The target was a YfcL family protein: MGSSMDFDQLVEQLETVFDEAVVSGTDDELFASGYLRGHFDLVVAQLEMAGETQPENIMPALREAVHKTRHELSPADQAHINNVIDKLALKATNGNAA

The starting antibody Fv, with VH and VL each numbered sequentially, was: VH: QVQLVQSGAEVKKPGASVKVSCKASGYTFTDYFLHWVRQAPGQGLEWMGYIIPLGGRTSYHQNFKDRVTMTRDTSISTAYMELSRLRSDDTAVYYCARQKEMKPNDHHLAIWGQGTTVTVSS VL: DIVMSQSPSSLSASVGDRVTITCKSSQSLYLSSIGSHLLAWYQQKPGKSPKLLIYWASTRASGVPDRFSGSGSGTDFTLTISSLQPEDFATYYCQQDRGVTTFGQGTKLEIK

Folding the sequences together gives this model.
């Protein structure tokens, strides 16, 4: 059982998911991670500027940002993106498990 | 008029660092991601990363992440790219460039700075 | 990274010629909401910064002459200059923006 991560620590942990995809990801993981990285970076910036830097705010904000743009994606691309979102959510849950 | 104006040419020795500036005008600096792209002599374009001026968050290409730092000063609408531990193959023209749209997943680069030549020689 | 391969690496042509330059990506660049692909073309003249010509595979950027057109789908893309002009001497680059953005290696066009 680990300690809960603060906002910055969780951001760093979530960034490792994107870094791993670039180094060792399949073509689909590379696509999904590239798509998500811009949304993630903007979501984090917006939360910081709003002073809403609780770690539990990151994944809901990311899911909402992606949900608002899902119409531009094929079902297959949505599935690839959701797989990376699931990896991010798992990393976030493991970091905050008490 | 939307414009990106970069700092002047630099000559550096291997092992040094260089910091290139990019001053934006004619648009709201914090609304768009700002990218850095380099071009070695006689070579193509190599994307290095971007900074989100809103908040200062960055994303770097893996080839540069250990040596590049991108920053900005919103009070003067200026972005910076610093590359450390320079090698001779870092000799290139370095460009800042702005996205066409305010979309985090659409990085088509419509506005380019004039470029900054960095020469690394012993 | 998504690999972008351009061909030819260089070519020479005469004023008035029709020129085609191709770009191939290692994976599909399609985006359904725009009914097109996250592929751009840039022109770069010697000593100058790149200029965006085409985005979304086939949409001309503002101020770009209509002799420039983009086409293609999936992984195969073409930039066409329908009637080559003296000012079109340049190097042309494709760029994908589906994943981490990458550029093709460039195609140098020389005018005879």
């Amino acid at each position: 059982m680990g300690s809960s991560m603060d906002f910055d620590q969780l951001v760093e942990q979530l960034e490792t998911v994107f870094d791993e995809a670039v180094v060792s990801g399949t073509d689909d993981e590379l696509f999904a991670s590239g798509y998500l990285r811009g949304h993630f970076d903007l979501v984090v910036a917006q939360l910081e500027m709003a002073g809403e830097t609780q770690p539990e705010n990151i994944m809901p904000a990311l899911r909402e940002a992606v949900h608002k743009t899902r119409h531009e994606l094929s079902p297959a691309d949505q599935a690839h993106i959701n797989n990376v979102i699931d990896k991010l959510a798992l990393k976030a849950t493991n970091g905050n498990a008490a | 008029q939307v414009q990106l104006v970069q700092s002047g040419a630099e000559v550096k020795k291997p092992g040094a660092s260089v910091k290139v500036s990019c001053k934006a005008s004619g648009y709201t600096f914090t609304d768009y991601f700002l990218h850095w792209v380099r071009q070695a002599p006689g070579q193509g374009l190599e994307w290095m990363g971007y900074i989100i001026p809103l908040g200062g968050r960055t994303s770097y290409h893996q080839n540069f992440k250990d040596r590049v730092t991108m920053t900005r000063d919103t009070s003067i609408s200026t972005a910076y790219m610093e590359l450390s531990r320079l090698r001779s193959d870092d000799t290139a023209v370095y460009y800042c460039a702005r996205q066409k749209e305010m979309k985090p997943n659409d990085h088509h680069l419509a506005i380019w700075g004039q470029g900054t030549t960095v020469t690394v020689s012993s | 990274d998504i690999v972008m391969s351009q061909s030819p690496s260089s070519l020479s042509a005469s004023v008035g010629d029709r020129v085609t330059i191709t770009c191939k990506s290692s994976q599909s660049l399609y985006l359904s909401s725009i009914g097109s692909h996250l592929l751009a073309w840039y022109q770069q003249k010697p000593g100058k910064s790149p200029k965006l010509l085409i985005y979304w595979a086939s949409t001309r950027a503002s101020g770009v002459p209509d002799r420039f057109s983009g086409s293609g789908s999936g992984t195969d893309f073409t930039l066409t200059i329908s009637s080559l002009q003296p000012e079109d001497f340049a190097t042309y680059y494709c760029q994908q923006d589906r994943g981490v953005t990458t550029f093709g290696q460039g195609t140098k066009l020389e005018i005879k």

All structures and changes in binding described here were computed by a predictive model, and none was measured.

## Design 1

The binder was altered by VH I52F + VH D106R + VL G99A. Its predicted grip stayed about the same, so the starting design remained the incumbent. VH Phe52 lay against target Leu42 and Ala45, whereas isoleucine had met Asp41. VH Arg106 formed a new salt bridge with target Glu72, and VL Ala99 grazed target Phe31. VH Asn105, however, lost hydrogen bonds to target His39 and Glu72, which may have offset the gains.

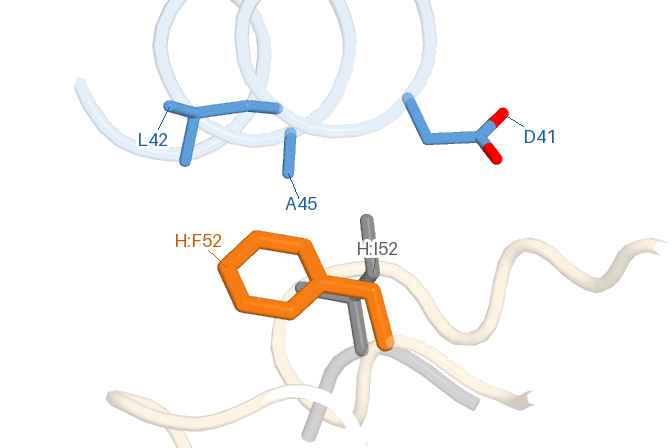
VH I52F, with the old side chain gray, the new one orange and target Asp41, Leu42 and Ala45 blue. The close-ups each come from a single predicted structure, whose polar contacts are dashed; the text counts only contacts that most of the models share.

## Design 2

With VH L54D + VH S59I + VL L31D in place, predicted binding was weaker than the incumbent's. VH Leu54, VH Ser59 and VL Leu31 had rested on target Met49, Arg37 and Glu72, respectively. The variant could not be placed reliably, but carboxylates would plausibly suit neither a nonpolar methionine nor a like-charged glutamate.

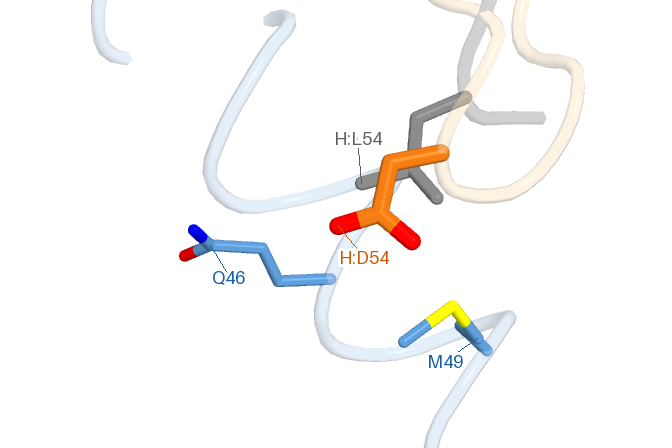
VH L54D with target Gln46 and Met49.

## Design 3

Modeling suggested that VH Y50F + VL S32E + VL G99S loosened binding. No dependable pose emerged. Phenylalanine lacks the hydroxyl with which VH Tyr50 presumably hydrogen-bonded to target Asp41, and glutamate added negative charge where VL Ser32 had bonded to the backbone of target Glu72 and Leu73. Either swap could have been costly.

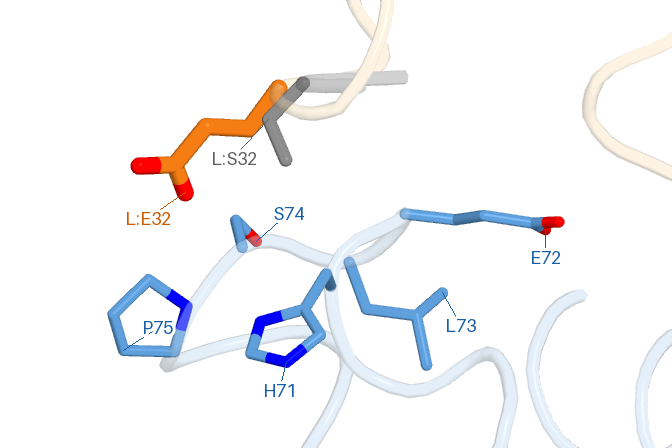
VL S32E with the target segment from His71 to Pro75.

## Design 4

Relative to the incumbent, VH S59N + VH P104E + VL S32D gave a poorer predicted binder. VH Pro104 had fitted against target Gly38, His39 and Leu42, a helical surface that may favor a compact, uncharged ring. VL Asp32 again brought an acid to a position that had adjoined target Glu72, although the new contacts remained uncertain.

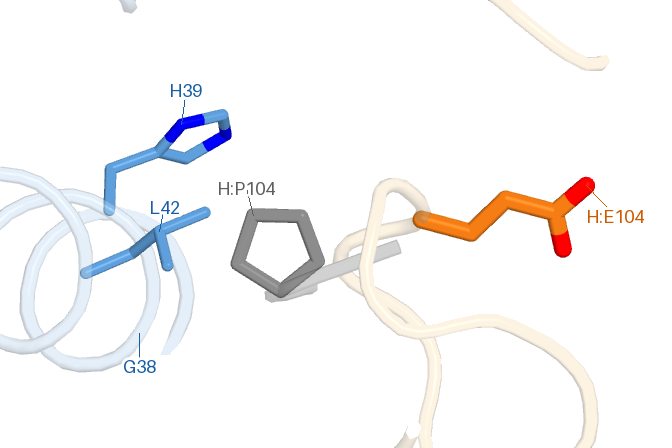
VH P104E laid onto the earlier design's pose, with target Gly38, His39 and Leu42.

## Design 5

The swaps VH D106R + VL G35A + VL G99A tightened the predicted grip, and all three passed into the new incumbent. Where VH Asp106 had lacked a stable partner, arginine formed a salt bridge with target Glu72. The added methyl of VL Ala99 turned a glancing contact with target Leu30 into packing, while VL position 35 stayed off the target. Both new contacts were chemically favorable, yet the same two swaps had brought no net gain in design 1, so their context evidently mattered.

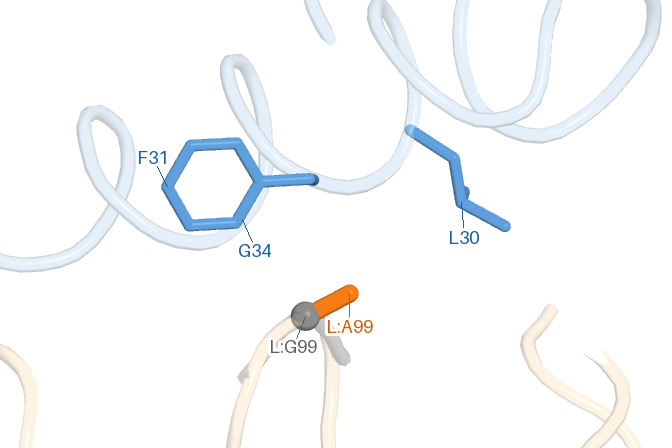
VL G99A with target Leu30, Phe31 and Gly34.

## Design 6

With VH N105G + VL L31F + VL R98Y, computed binding was weaker than the incumbent's. VL Phe31 reached target Phe31, Tyr35 and Leu73, where leucine had made only light contact. However, VL Tyr98 kept arginine's packing against target Phe31 without its salt bridge to Asp77, and VH Gly105 gave up packing with target Tyr35 and a hydrogen bond to Glu72. The polar losses apparently outweighed the added aromatic surface.

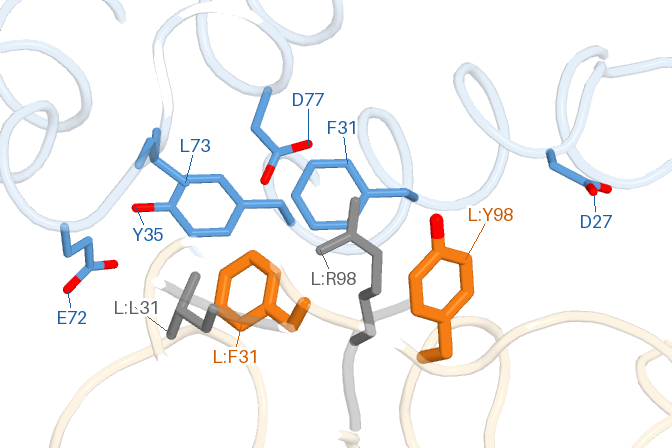
VL L31F and VL R98Y with target Phe31, Tyr35, Leu73 and Asp77.

## Design 7

The model indicated that VH S59G + VH P104A + VL Y30L greatly loosened binding. VH Ser59 and VL Tyr30 had only brushed the target, which made the loss of the well-packed, rigid VH Pro104 the likeliest cause. Without a trustworthy pose or a single swap, this remained an inference.

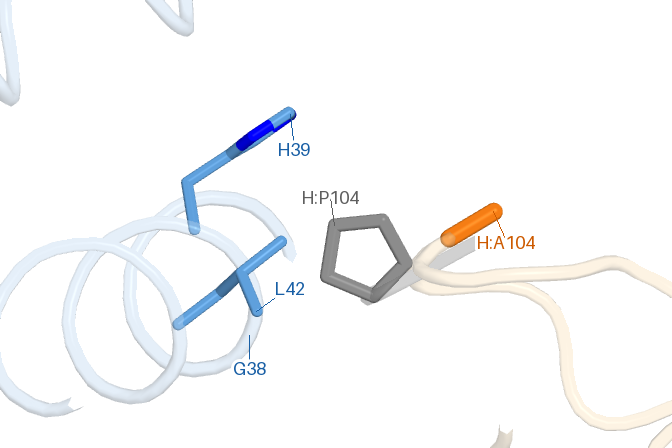
VH P104A with target Gly38, His39 and Leu42.

## Design 8

Against the incumbent, VH I52F + VL Y30S + VL I34L produced a far better predicted binder, and all three swaps were carried forward. VH Ile52 had contacted target Asp41 and Leu42, whereas phenylalanine covered Leu42 and Ala45, a nonpolar patch suited to its ring. Nearby, VH Leu54 gained packing with target Ala45, VH Arg57 met target Phe40, and the VH Thr58 backbone hydrogen-bonded to target Arg37, although some hydrogen bonds to target Glu72 and Ser74 disappeared.

VL Ser30 skimmed target Asp77 as tyrosine had, and VL position 34 remained without a partner. Better seating of CDR-H2 was thus a plausible explanation, but VH I52F had also appeared in the neutral design 1, and the VL swaps may have contributed indirectly.

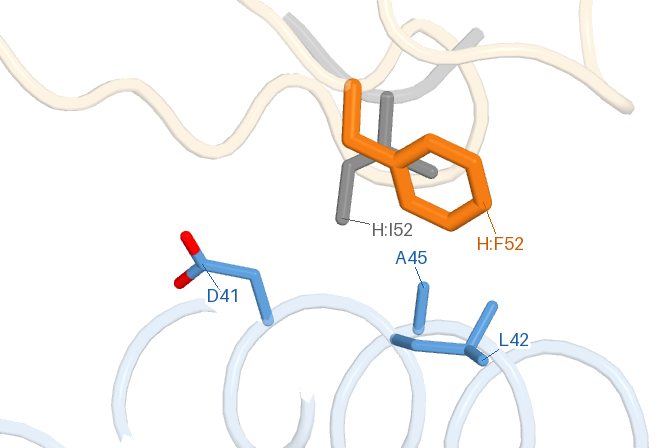
VH I52F with target Asp41, Leu42 and Ala45.

## Design 9

The new incumbent was altered by VH N105G + VH H108F + VL R98F, and its predicted grip loosened. VL Phe98 lay against target Leu30 and Phe31 but could not reproduce arginine's salt bridge to Asp77. VH Gly105 lost the hydrogen bond to the backbone of target Tyr35 and most of the packing there, while VH position 108 made no lasting contact in either form. As in design 6, nonpolar gains seemed insufficient to repay polar losses.

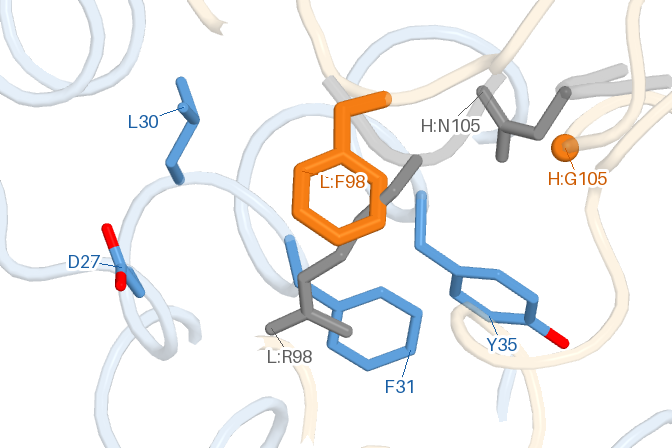
VL R98F and VH N105G, with the old binder laid onto the new pose, beside target Leu30, Phe31 and Tyr35.

## Design 10

With VH H108F + VL H37N + VL R98F in place, binding was predicted to be weaker than the incumbent's. Neither histidine position engaged the target before or after. VL Phe98 retained contact with target Phe31 but lost the bridge to Asp77, and VL Gln27 lost its hydrogen bond to target Asp27. Because VH Asn105 was retained this time, suspicion fell more firmly on the removal of VL Arg98.

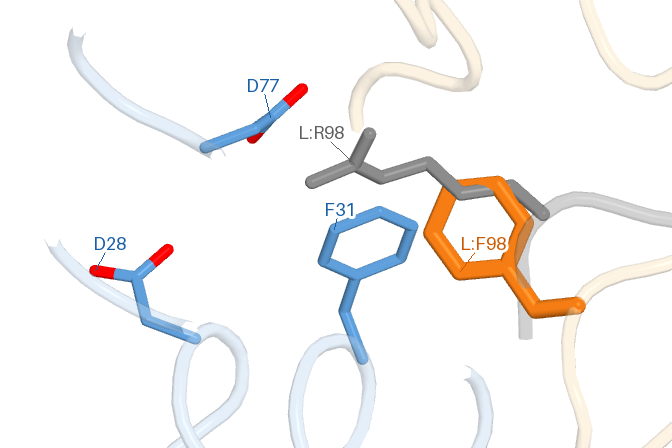
VL R98F with target Asp28, Phe31 and Asp77.

## Design 11

The modeled complex suggested that VL H37N + VL D97S + VL R98F loosened binding severely. The links to target Asp77 and Asp27 were again lost, while VL positions 37 and 97 had no persistent target contact before or after. The contacts did not clearly explain why the decline exceeded that of design 10.

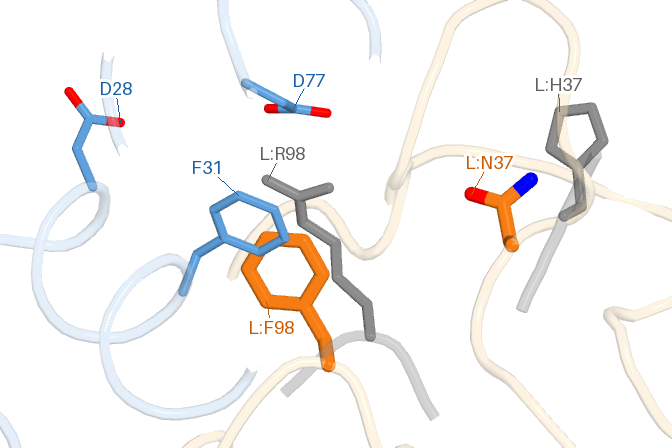
VL R98F and VL H37N with target Asp28, Phe31 and Asp77.

## Design 12

Compared with the incumbent, VH G55I + VH R106E + VL V100Y made a far poorer predicted binder. Two previously little-used positions gained packing, VH Ile55 against target Val44 and Ala45 and VL Tyr100 against target Val22, Leu30, Gly34 and Arg37. Reversing the charge at VH position 106, however, removed the salt bridge to target Glu72. The added bulk may also have disturbed the fit, since VH Arg57 left target Phe40 and VH Gln62 left target Val22.

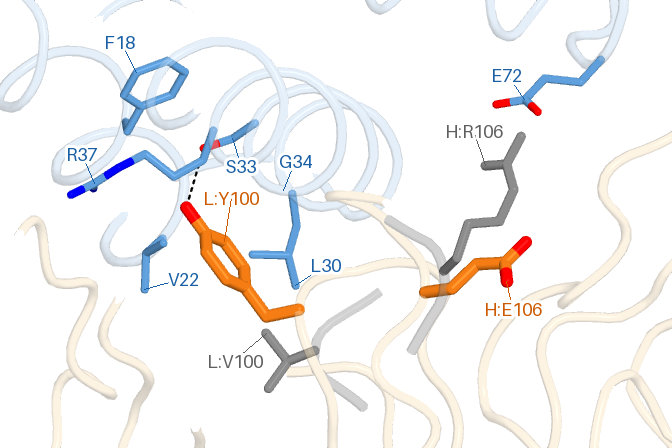
VL V100Y and VH R106E with target Val22, Leu30, Gly34, Arg37 and Glu72.

## Design 13

The binder received VH F33Y + VH P104T + VL S32G, which greatly weakened its predicted grip. VH Phe33 had leaned on target Asp41, VH Pro104 on the same helix, and VL Ser32 on target Glu72. No convincing pose was obtained, but removing a proline and introducing a glycine could have made two contacting loops more flexible.

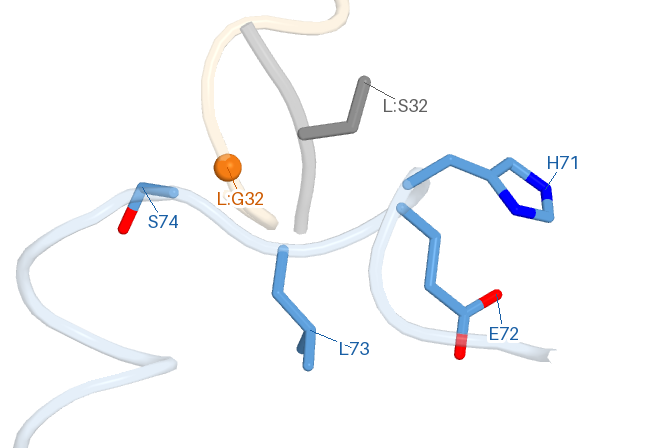
VL S32G with target His71, Glu72, Leu73 and Ser74.

## Design 14

With VH F33N + VH L54F + VL S32T, modeled binding was far weaker than the incumbent's. VH Phe54 kept target Ala45 and added Met49, but VH Asn33 lost phenylalanine's contact with target Asp41, and VH Arg57 lost its salt bridge to that residue. VL Thr32 still touched target Glu72 without serine's backbone hydrogen bond, perhaps because its branched side chain shifted the loop.

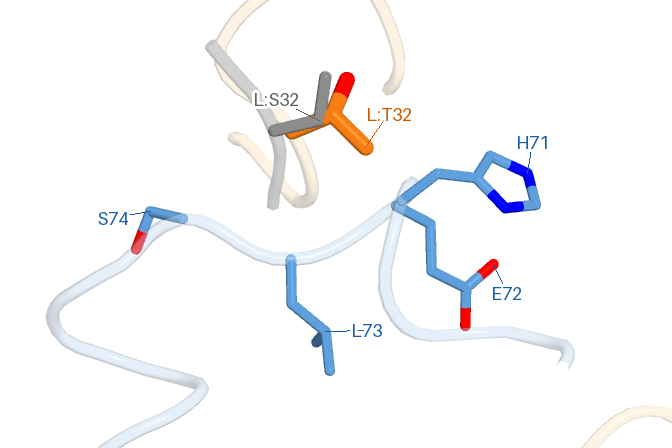
VL S32T with the target segment from His71 to Ser74.

## Design 15

According to the model, VH R57Y + VH P104S + VL L31M sharply loosened binding. VH Arg57 had formed salt bridges with target Glu15 and Asp41, which neutral tyrosine cannot do. The swaps also removed VH Pro104 and replaced VL Leu31, which had nestled among target Phe31, Glu72 and Leu73. The pose was uncertain, and these effects could not be separated.

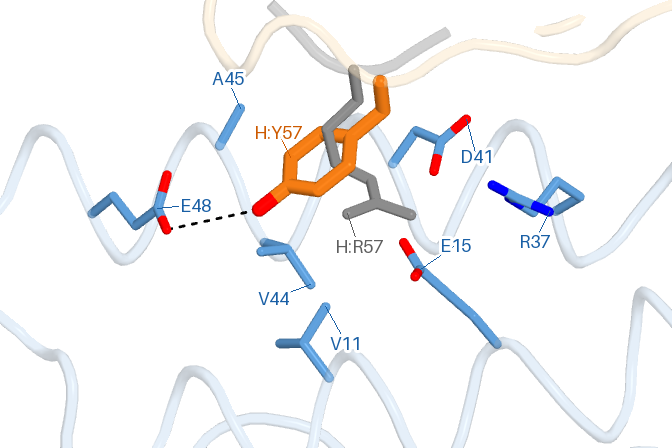
VH R57Y with target Glu15, Arg37, Asp41 and Val44.

## Design 16

Relative to the incumbent, VH F33E + VH Y50K + VH P104D yielded a far poorer predicted binder. VH Phe33 and VH Tyr50 had both engaged target Asp41, and VH Pro104 had covered target Gly38, His39 and Leu42. The variant found no reliable placement, possibly because three new charges were costly to bury against this helix.

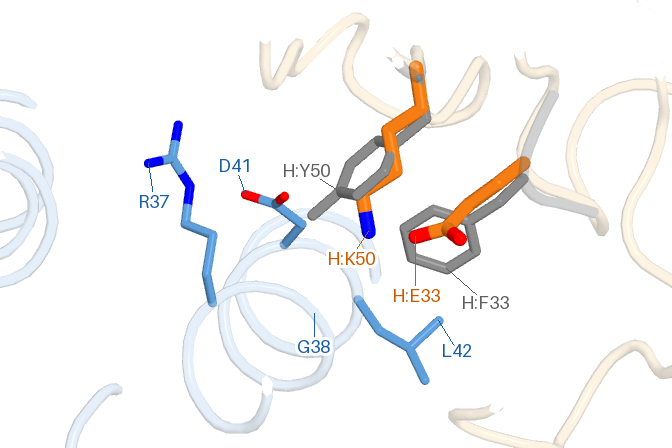
VH Y50K and VH F33E laid onto the earlier design's pose, with target Arg37, Gly38, Asp41 and Leu42.

## The resulting interface

Design 8 was the best overall and was predicted to bind far better than the start, with moderate confidence in its interface. It carried VH I52F + VH D106R + VL Y30S + VL I34L + VL G35A + VL G99A.

Its sequence was: VH: QVQLVQSGAEVKKPGASVKVSCKASGYTFTDYFLHWVRQAPGQGLEWMGYIFPLGGRTSYHQNFKDRVTMTRDTSISTAYMELSRLRSDDTAVYYCARQKEMKPNRHHLAIWGQGTTVTVSS VL: DIVMSQSPSSLSASVGDRVTITCKSSQSLSLSSLASHLLAWYQQKPGKSPKLLIYWASTRASGVPDRFSGSGSGTDFTLTISSLQPEDFATYYCQQDRAVTTFGQGTKLEIK

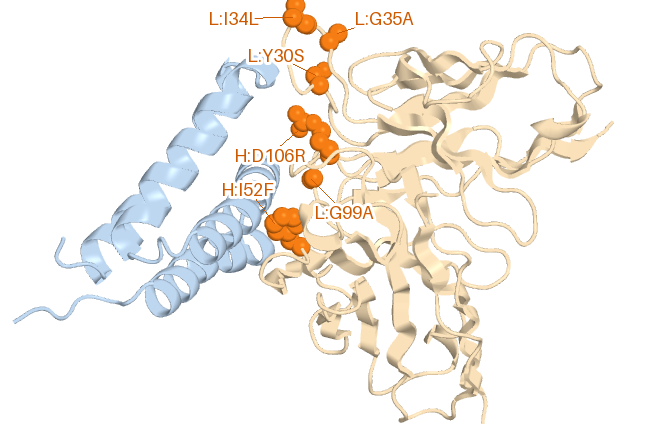
The final complex, with the target pale blue, the binder pale orange and side chains that differ from the start as orange spheres.

The predictions favored a binder that met the target's acids with positive charge: VH Arg57 at target Glu15 and Asp41, VH Arg106 at target Glu72, and VL Arg98 at target Asp77, alongside the unvaried VH Lys65 at target Asp19. Along the target helix from Tyr35 to Ala45, they favored compact VH Pro104, nonpolar VH Phe33, Phe52 and Leu54, and hydrogen bonding from VH Tyr50 and Asn105. Nonpolar VL Leu31 and small, neutral VL Ser32 held the target backbone at Ser74 and Glu72.

Because swaps always came in groups, these preferences were inferred rather than isolated. Even so, every design that replaced VH Pro104, VL Ser32 or VL Arg98 fared worse. The predictions also argued against placing acids near target Glu72 or Asp41, and against trading a salt bridge for more aromatic packing.